Researcher: The target is a putative archaeal transcription regulator with a winged helix DNA-binding domain, sequence: MEEKLIKAVSHIKASKYRYKIMISISNKIKLPSEISRDVGIRLNHVSAVLNDLKSHELVECLNEDAKKGRLYKLTKLGKNAIQIIDDQH

The starting design is a 94-residue minibinder, sequence: MSEKEEALKELAEIILQILERALELAGLKFSEKSKEKLKNKLEKPDLTPGELFKEVVRSLKTNFGTSSSVVKTIKKMGILSVIRKEFRKFAKKQ

A model of the two together, with the target as the first chain:
């Protein structure tokens, strides 16, 4: 397992909200408001976690220049890391 | 189904997901019938990013009338730029 992938798995496992947000997205494209509804946490908390996940290359924003309606999807690294976590059960 | 046809279906699905989020921000929703009609149009080969965007706008006008709020929302989200970026990724695979 690559060192980058090992670090990604550890980072996701360190917070239930990181994991829950990534599972809410899965193979889809989502708005922060949809994620907030899915996970049951406030929008500003979702936004903070998304910024953290993006800085770790686990999610990407498709329209970074938009001030409203930012679209998020998992990166390949994020999908691989989630698959590893889910396979451990 | 050819590798090109599968890639076009994947691209159309991405575009449809983006549109559904744009509609949600505008307080609107495609019917399943209208979504399927648009999907079929987007899956046609040899469309340029501009032609894809024109099909999107045409579908919005057909389904929601002349409401400019939906078109304004899509423009503010930079949807054409996103579609062009996804199309370029598709073109590089070919």

Where do they meet?

Modeller: Mostly on target loops, around I29 and L31 and from L62 to L71, plus E34 in a target helix. The binder faces them with helix 1 and parts of helices 4 and 5. Every structure here, and every gain, loss or neutral effect, is a computational estimate rather than a measurement. Each step is compared with the parent sequence, the best design up to that point.

Researcher: Say we engineer R21S into helix 1 of the binder. Gain, loss, or no real change in binding?

Modeller: A predicted loss. R21 hydrogen-bonds to the backbone of target I29, lies against L31, E34 and L71, and forms a salt bridge with E34. Serine still touches L31 and hydrogen-bonds to E34, but it is uncharged and appears too short to reach I29 or L71.

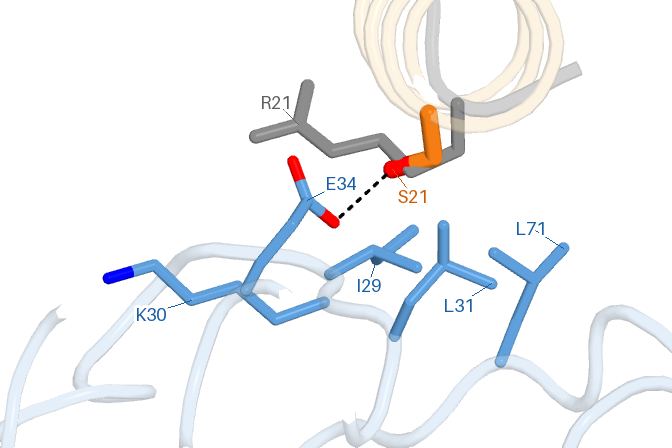
R21S beside target I29, L31, E34 and L71, with the old side chain in gray, the new one in orange and target residues in blue. Only one of the repeated predictions is pictured each time, with dashes for its possible hydrogen bonds; the text goes by what most predictions agree on, which may be fewer bonds.

Researcher: Does the binder bind the target better with M77L, in helix 4?

Modeller: No, it is predicted to bind worse. M77 rests on target G69 and L71, and its backbone hydrogen-bonds to N63. Leucine keeps that bond and G69 but loses L71, although binder I18 picks up target L62. Leucine is also hydrophobic, so the likely difference is methionine's longer, more flexible reach.

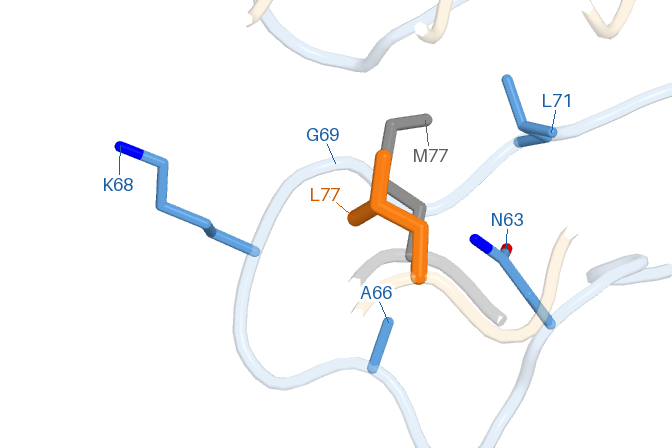
M77L with target N63, G69 and L71.

Researcher: What does R21F do to the strength of the complex?

Modeller: It greatly weakens it in the prediction, and no reliable binding arrangement emerges. A rigid phenyl ring can supply neither arginine's hydrogen bond to target I29 nor its charge for E34, and may also fit poorly here.

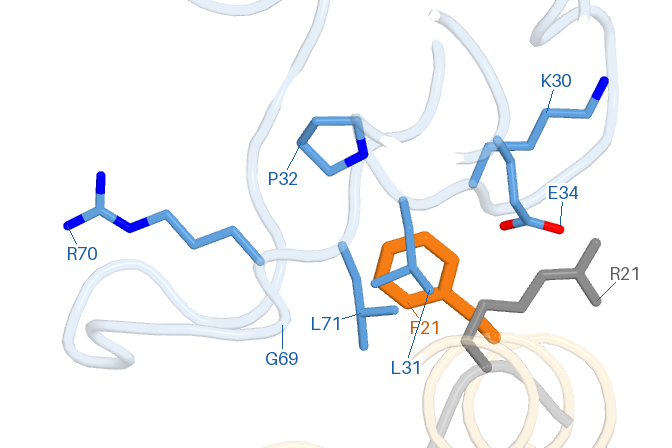
R21F laid onto the parent's pose, near target L31, E34 and L71.

Researcher: Suppose we put in M77Q. Gain, loss, or no real change?

Modeller: A computed loss. Glutamine only grazes target N63 and A66, giving up the backbone hydrogen bond and the contacts with G69 and L71. It is close to methionine in length, which suggests that this spot also needs a nonpolar side chain.

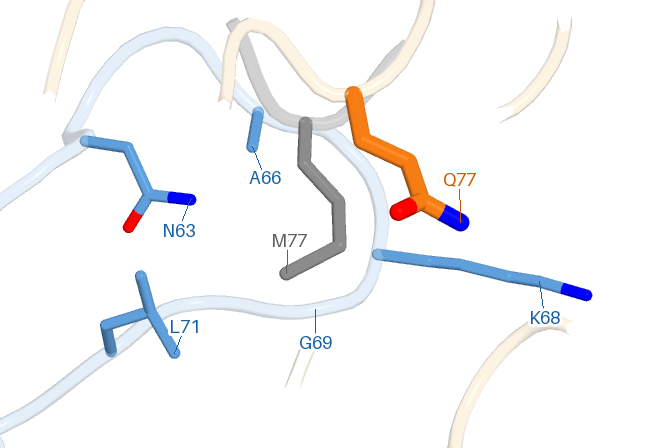
M77Q with target N63, A66, G69 and L71.

Researcher: Is binding better with M77D?

Modeller: No, it is predicted to be far worse. Aspartate merely brushes target N63, A66 and K68, keeping none of methionine's firm contacts, though binder I18 again reaches L62. A short, charged side chain is costly to take out of water and probably cannot cover the surface at G69 and L71.

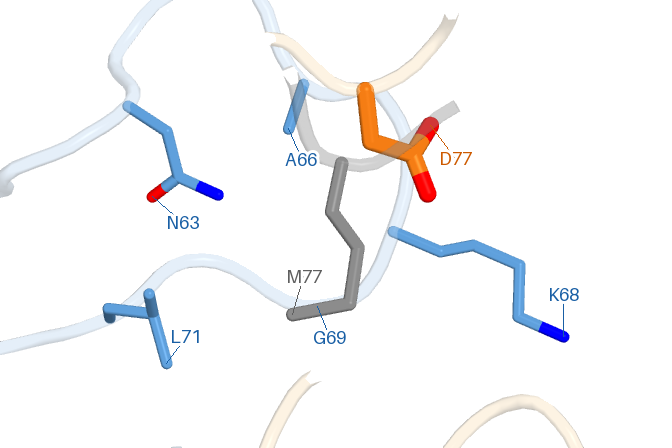
M77D with target N63, A66, K68 and L71.

Researcher: How does R21E affect the strength of the complex?

Modeller: It weakens the modelled complex. Glutamate still meets target L71, but loses L31 and the hydrogen bond to I29. The salt bridge with E34 gives way to two nearby negative charges, which presumably repel.

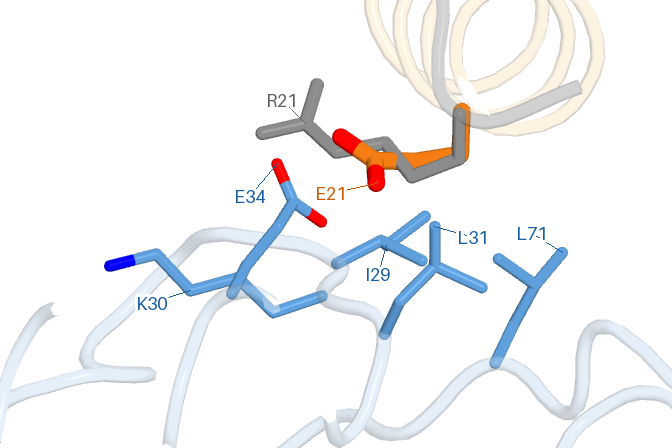
R21E with target I29, L31, E34 and L71.

Researcher: Say we try R21Q. Gain, loss, or no real change?

Modeller: A predicted loss. Glutamine preserves much of arginine's role, hydrogen-bonding to the target's I29 backbone and lying against L31 and L71. At E34, however, a neutral hydrogen bond replaces the salt bridge and close packing. That points to arginine's charge and length as useful in themselves.

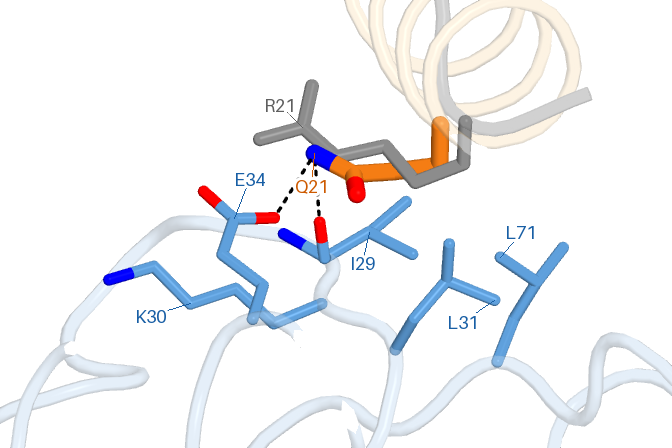
R21Q with target I29, L31, E34 and L71.

Researcher: Does I14E, in helix 1, make the binder bind better?

Modeller: No, predicted binding is about the same. I14 has only glancing contact with target I29, while glutamate settles against it and forms a salt bridge with K73. Binder I18 also gains target L62, and binder K76 makes a backbone-to-backbone hydrogen bond with K67. The cost of pulling a charge from water may offset these additions. The parent sequence keeps I14.

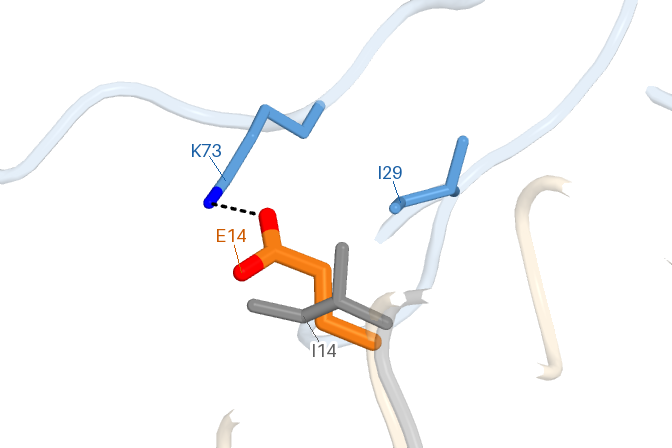
I14E with target I29 and K73.

Researcher: What does L25R, also in helix 1, do to the complex?

Modeller: Nothing notable to its computed strength. Leucine touches target L31, whereas arginine lies along K68 and G69, close to K68's own positive charge. Binder R21 gains contact with target I29 and K30 but loses its hydrogen bond to I29. These exchanges seem to cancel, and L25 stays.

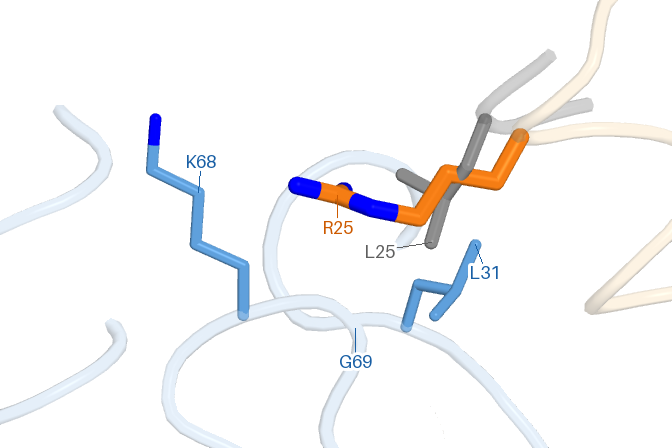
L25R with target L31, K68 and G69.

Researcher: Say we engineer Q17Y into helix 1. Gain, loss, or no real change?

Modeller: A large predicted loss, leaving no dependable placement on the target. Q17 sits against target I29 and hydrogen-bonds to its backbone. Tyrosine's bulky ring would hold its polar group somewhere quite different, so it probably cannot reproduce that bond.

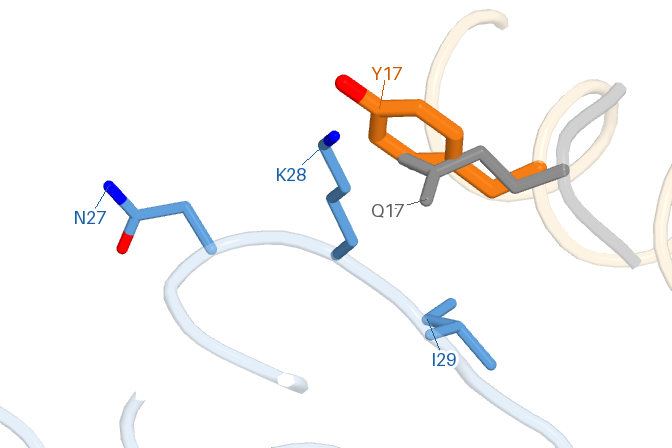
Q17Y with target N27, K28 and I29.

Researcher: Does the binder do better with V82F, in helix 5?

Modeller: No, its predicted binding is worse. Valine nestles against target L62 and N63, and phenylalanine retains only L62. The larger ring seems to suit this stretch of loop less well than a compact side chain.

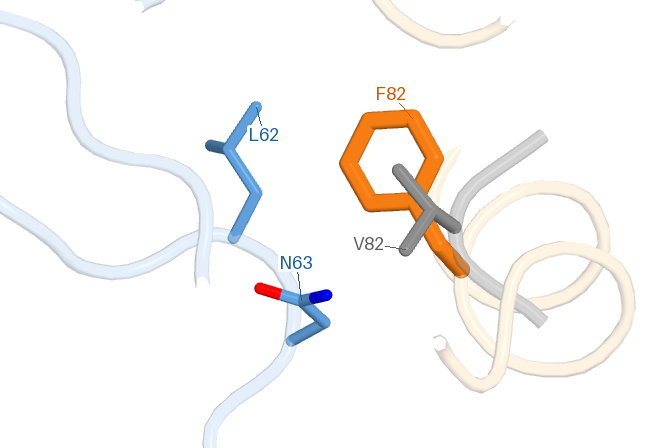
V82F with target L62 and N63.

Researcher: What does S31P, in a binder loop, do to the strength of the complex?

Modeller: It strengthens it in the prediction, so this becomes the parent sequence. Neither serine nor proline makes lasting contact with the target. The additions are in helix 1, where binder Q17 meets target K28, I18 meets L62, and R21 rests on I29. Proline restricts the backbone and may steady the loop following that helix, but this is an inference.

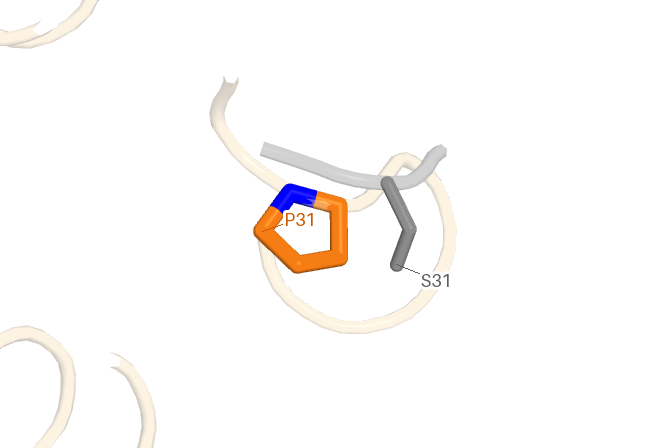
S31P in the binder, with no target residue near enough to draw.

Researcher: Suppose we add K9A, in helix 1. Gain, loss, or no real change?

Modeller: No real change is predicted. Neither side chain engages the target consistently, which fits a position outside the interface. Binder E24 loses a contact with target E34, to little apparent effect. The substitution is not carried forward.

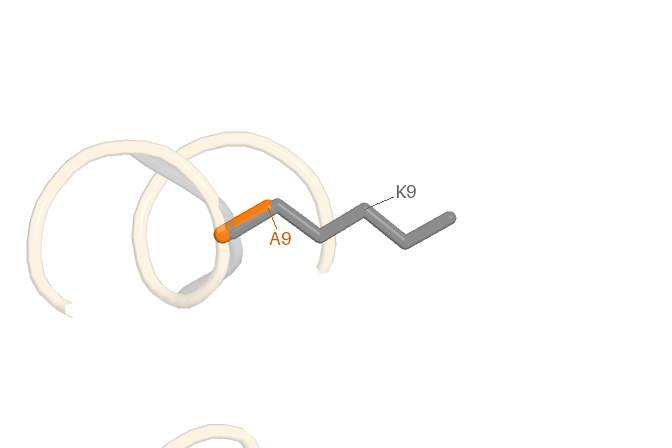
K9A in the binder, with no target residue near enough to draw.

Researcher: Is binding better with Q17K?

Modeller: No, it is predicted to be far worse, with no trustworthy docked position. In this parent sequence, Q17 lies against target K28 and I29 and bonds to the I29 backbone. Lysine can donate hydrogen bonds, but it is longer and brings a positive charge to a lysine-rich loop, so it may be a poor stand-in for the neutral amide.

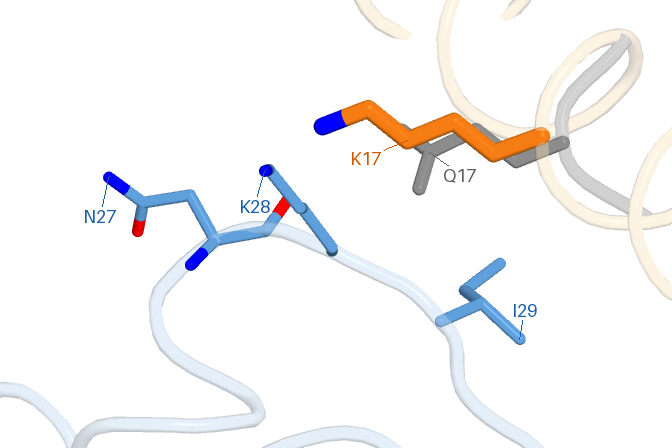
Q17K laid onto the parent's pose, near target N27, K28 and I29.

Researcher: How does E86K, in helix 5, affect the strength of the complex?

Modeller: It strengthens the modelled complex and joins S31P in the parent sequence. Both side chains only skim target L62. Binder K76 gains the backbone hydrogen bond with target K67, while R21 loses its bond to I29 and its contact with K30. The K76 bond also appears with I14E, without a predicted gain, so the contacts do not explain this result.

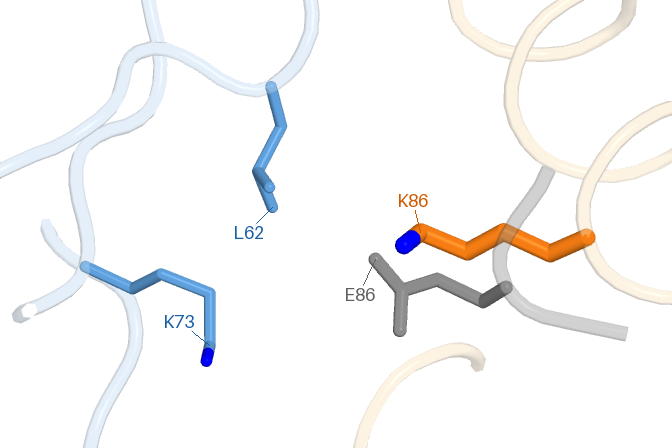
E86K with target L62 and K73.

Researcher: Say we engineer E24L into helix 1. Gain, loss, or no real change?

Modeller: A predicted gain, and it enters the parent sequence. E24 forms a salt bridge with target R37 but also sits near the negative E34. Leucine gives up the bridge and leans on E34, while binder R21 regains its hydrogen bond to the I29 backbone and packs less against that residue. Removing a repulsion beside R21's partner plausibly outweighs the lost bridge.

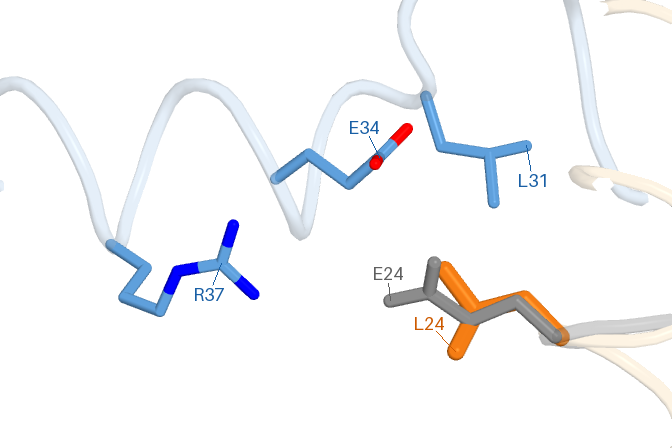
E24L with target L31, E34 and R37.

Researcher: Does the binder bind better with Q17L?

Modeller: No, far worse by prediction, and no convincing complex forms. Leucine is near glutamine in size and could in principle pack against target K28 and I29, but its side chain cannot hydrogen-bond. Together with tyrosine and lysine, this suggests that the I29 backbone needs a precisely placed polar partner.

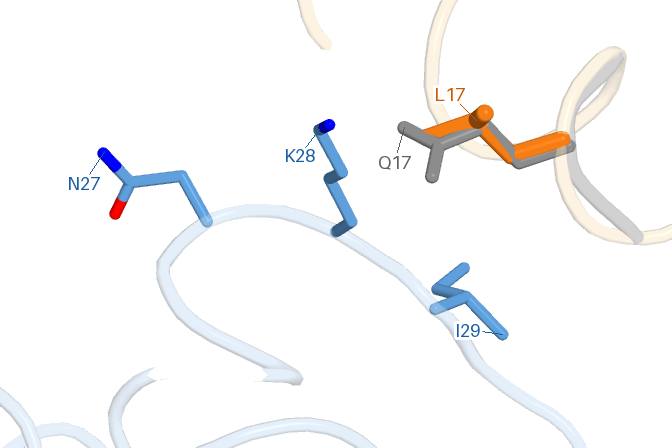
Q17L laid onto the parent's pose, near target N27, K28 and I29.

Researcher: Which design comes out best overall?

Modeller: The one carrying E24L/S31P/E86K. It is predicted to bind far better than the starting design, with a confidently modelled interface. Its sequence is: MSEKEEALKELAEIILQILERALLLAGLKFPEKSKEKLKNKLEKPDLTPGELFKEVVRSLKTNFGTSSSVVKTIKKMGILSVIRKKFRKFAKKQ

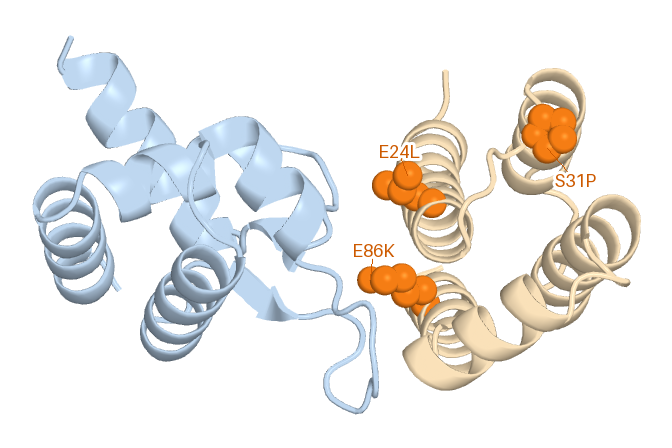
The whole final complex, with the target in pale blue, the binder in pale orange and side chains that differ from the start as orange spheres.

Researcher: So what does this target want from a binder?

Modeller: The predictions favor keeping binder Q17, R21 and M77, since every substitution tried there lowers predicted binding. Position 17 needs glutamine's amide at the target's I29 backbone. Position 21 needs arginine's long, positive side chain, which bonds to that backbone, crosses L31 and L71, and pairs with E34. Position 77 needs a long, flexible, nonpolar side chain over G69 and L71, with its backbone bonded to N63.

Around these, they favor compact valine at binder position 82, against target N63, and leucine at 24, against E34. In the final model, binder I18 adds hydrophobic contact with target L62 and L71, and K76 pairs backbones with K67, though neither is tested by substitution. P31 and K86 are favored for less clear reasons, and positions 9, 14 and 25 tolerate the substitutions tried.

The predictions argue against aromatic rings at binder positions 17, 21 and 82, lysine or leucine at 17, shorter or polar side chains at 77, and negative charge facing target E34.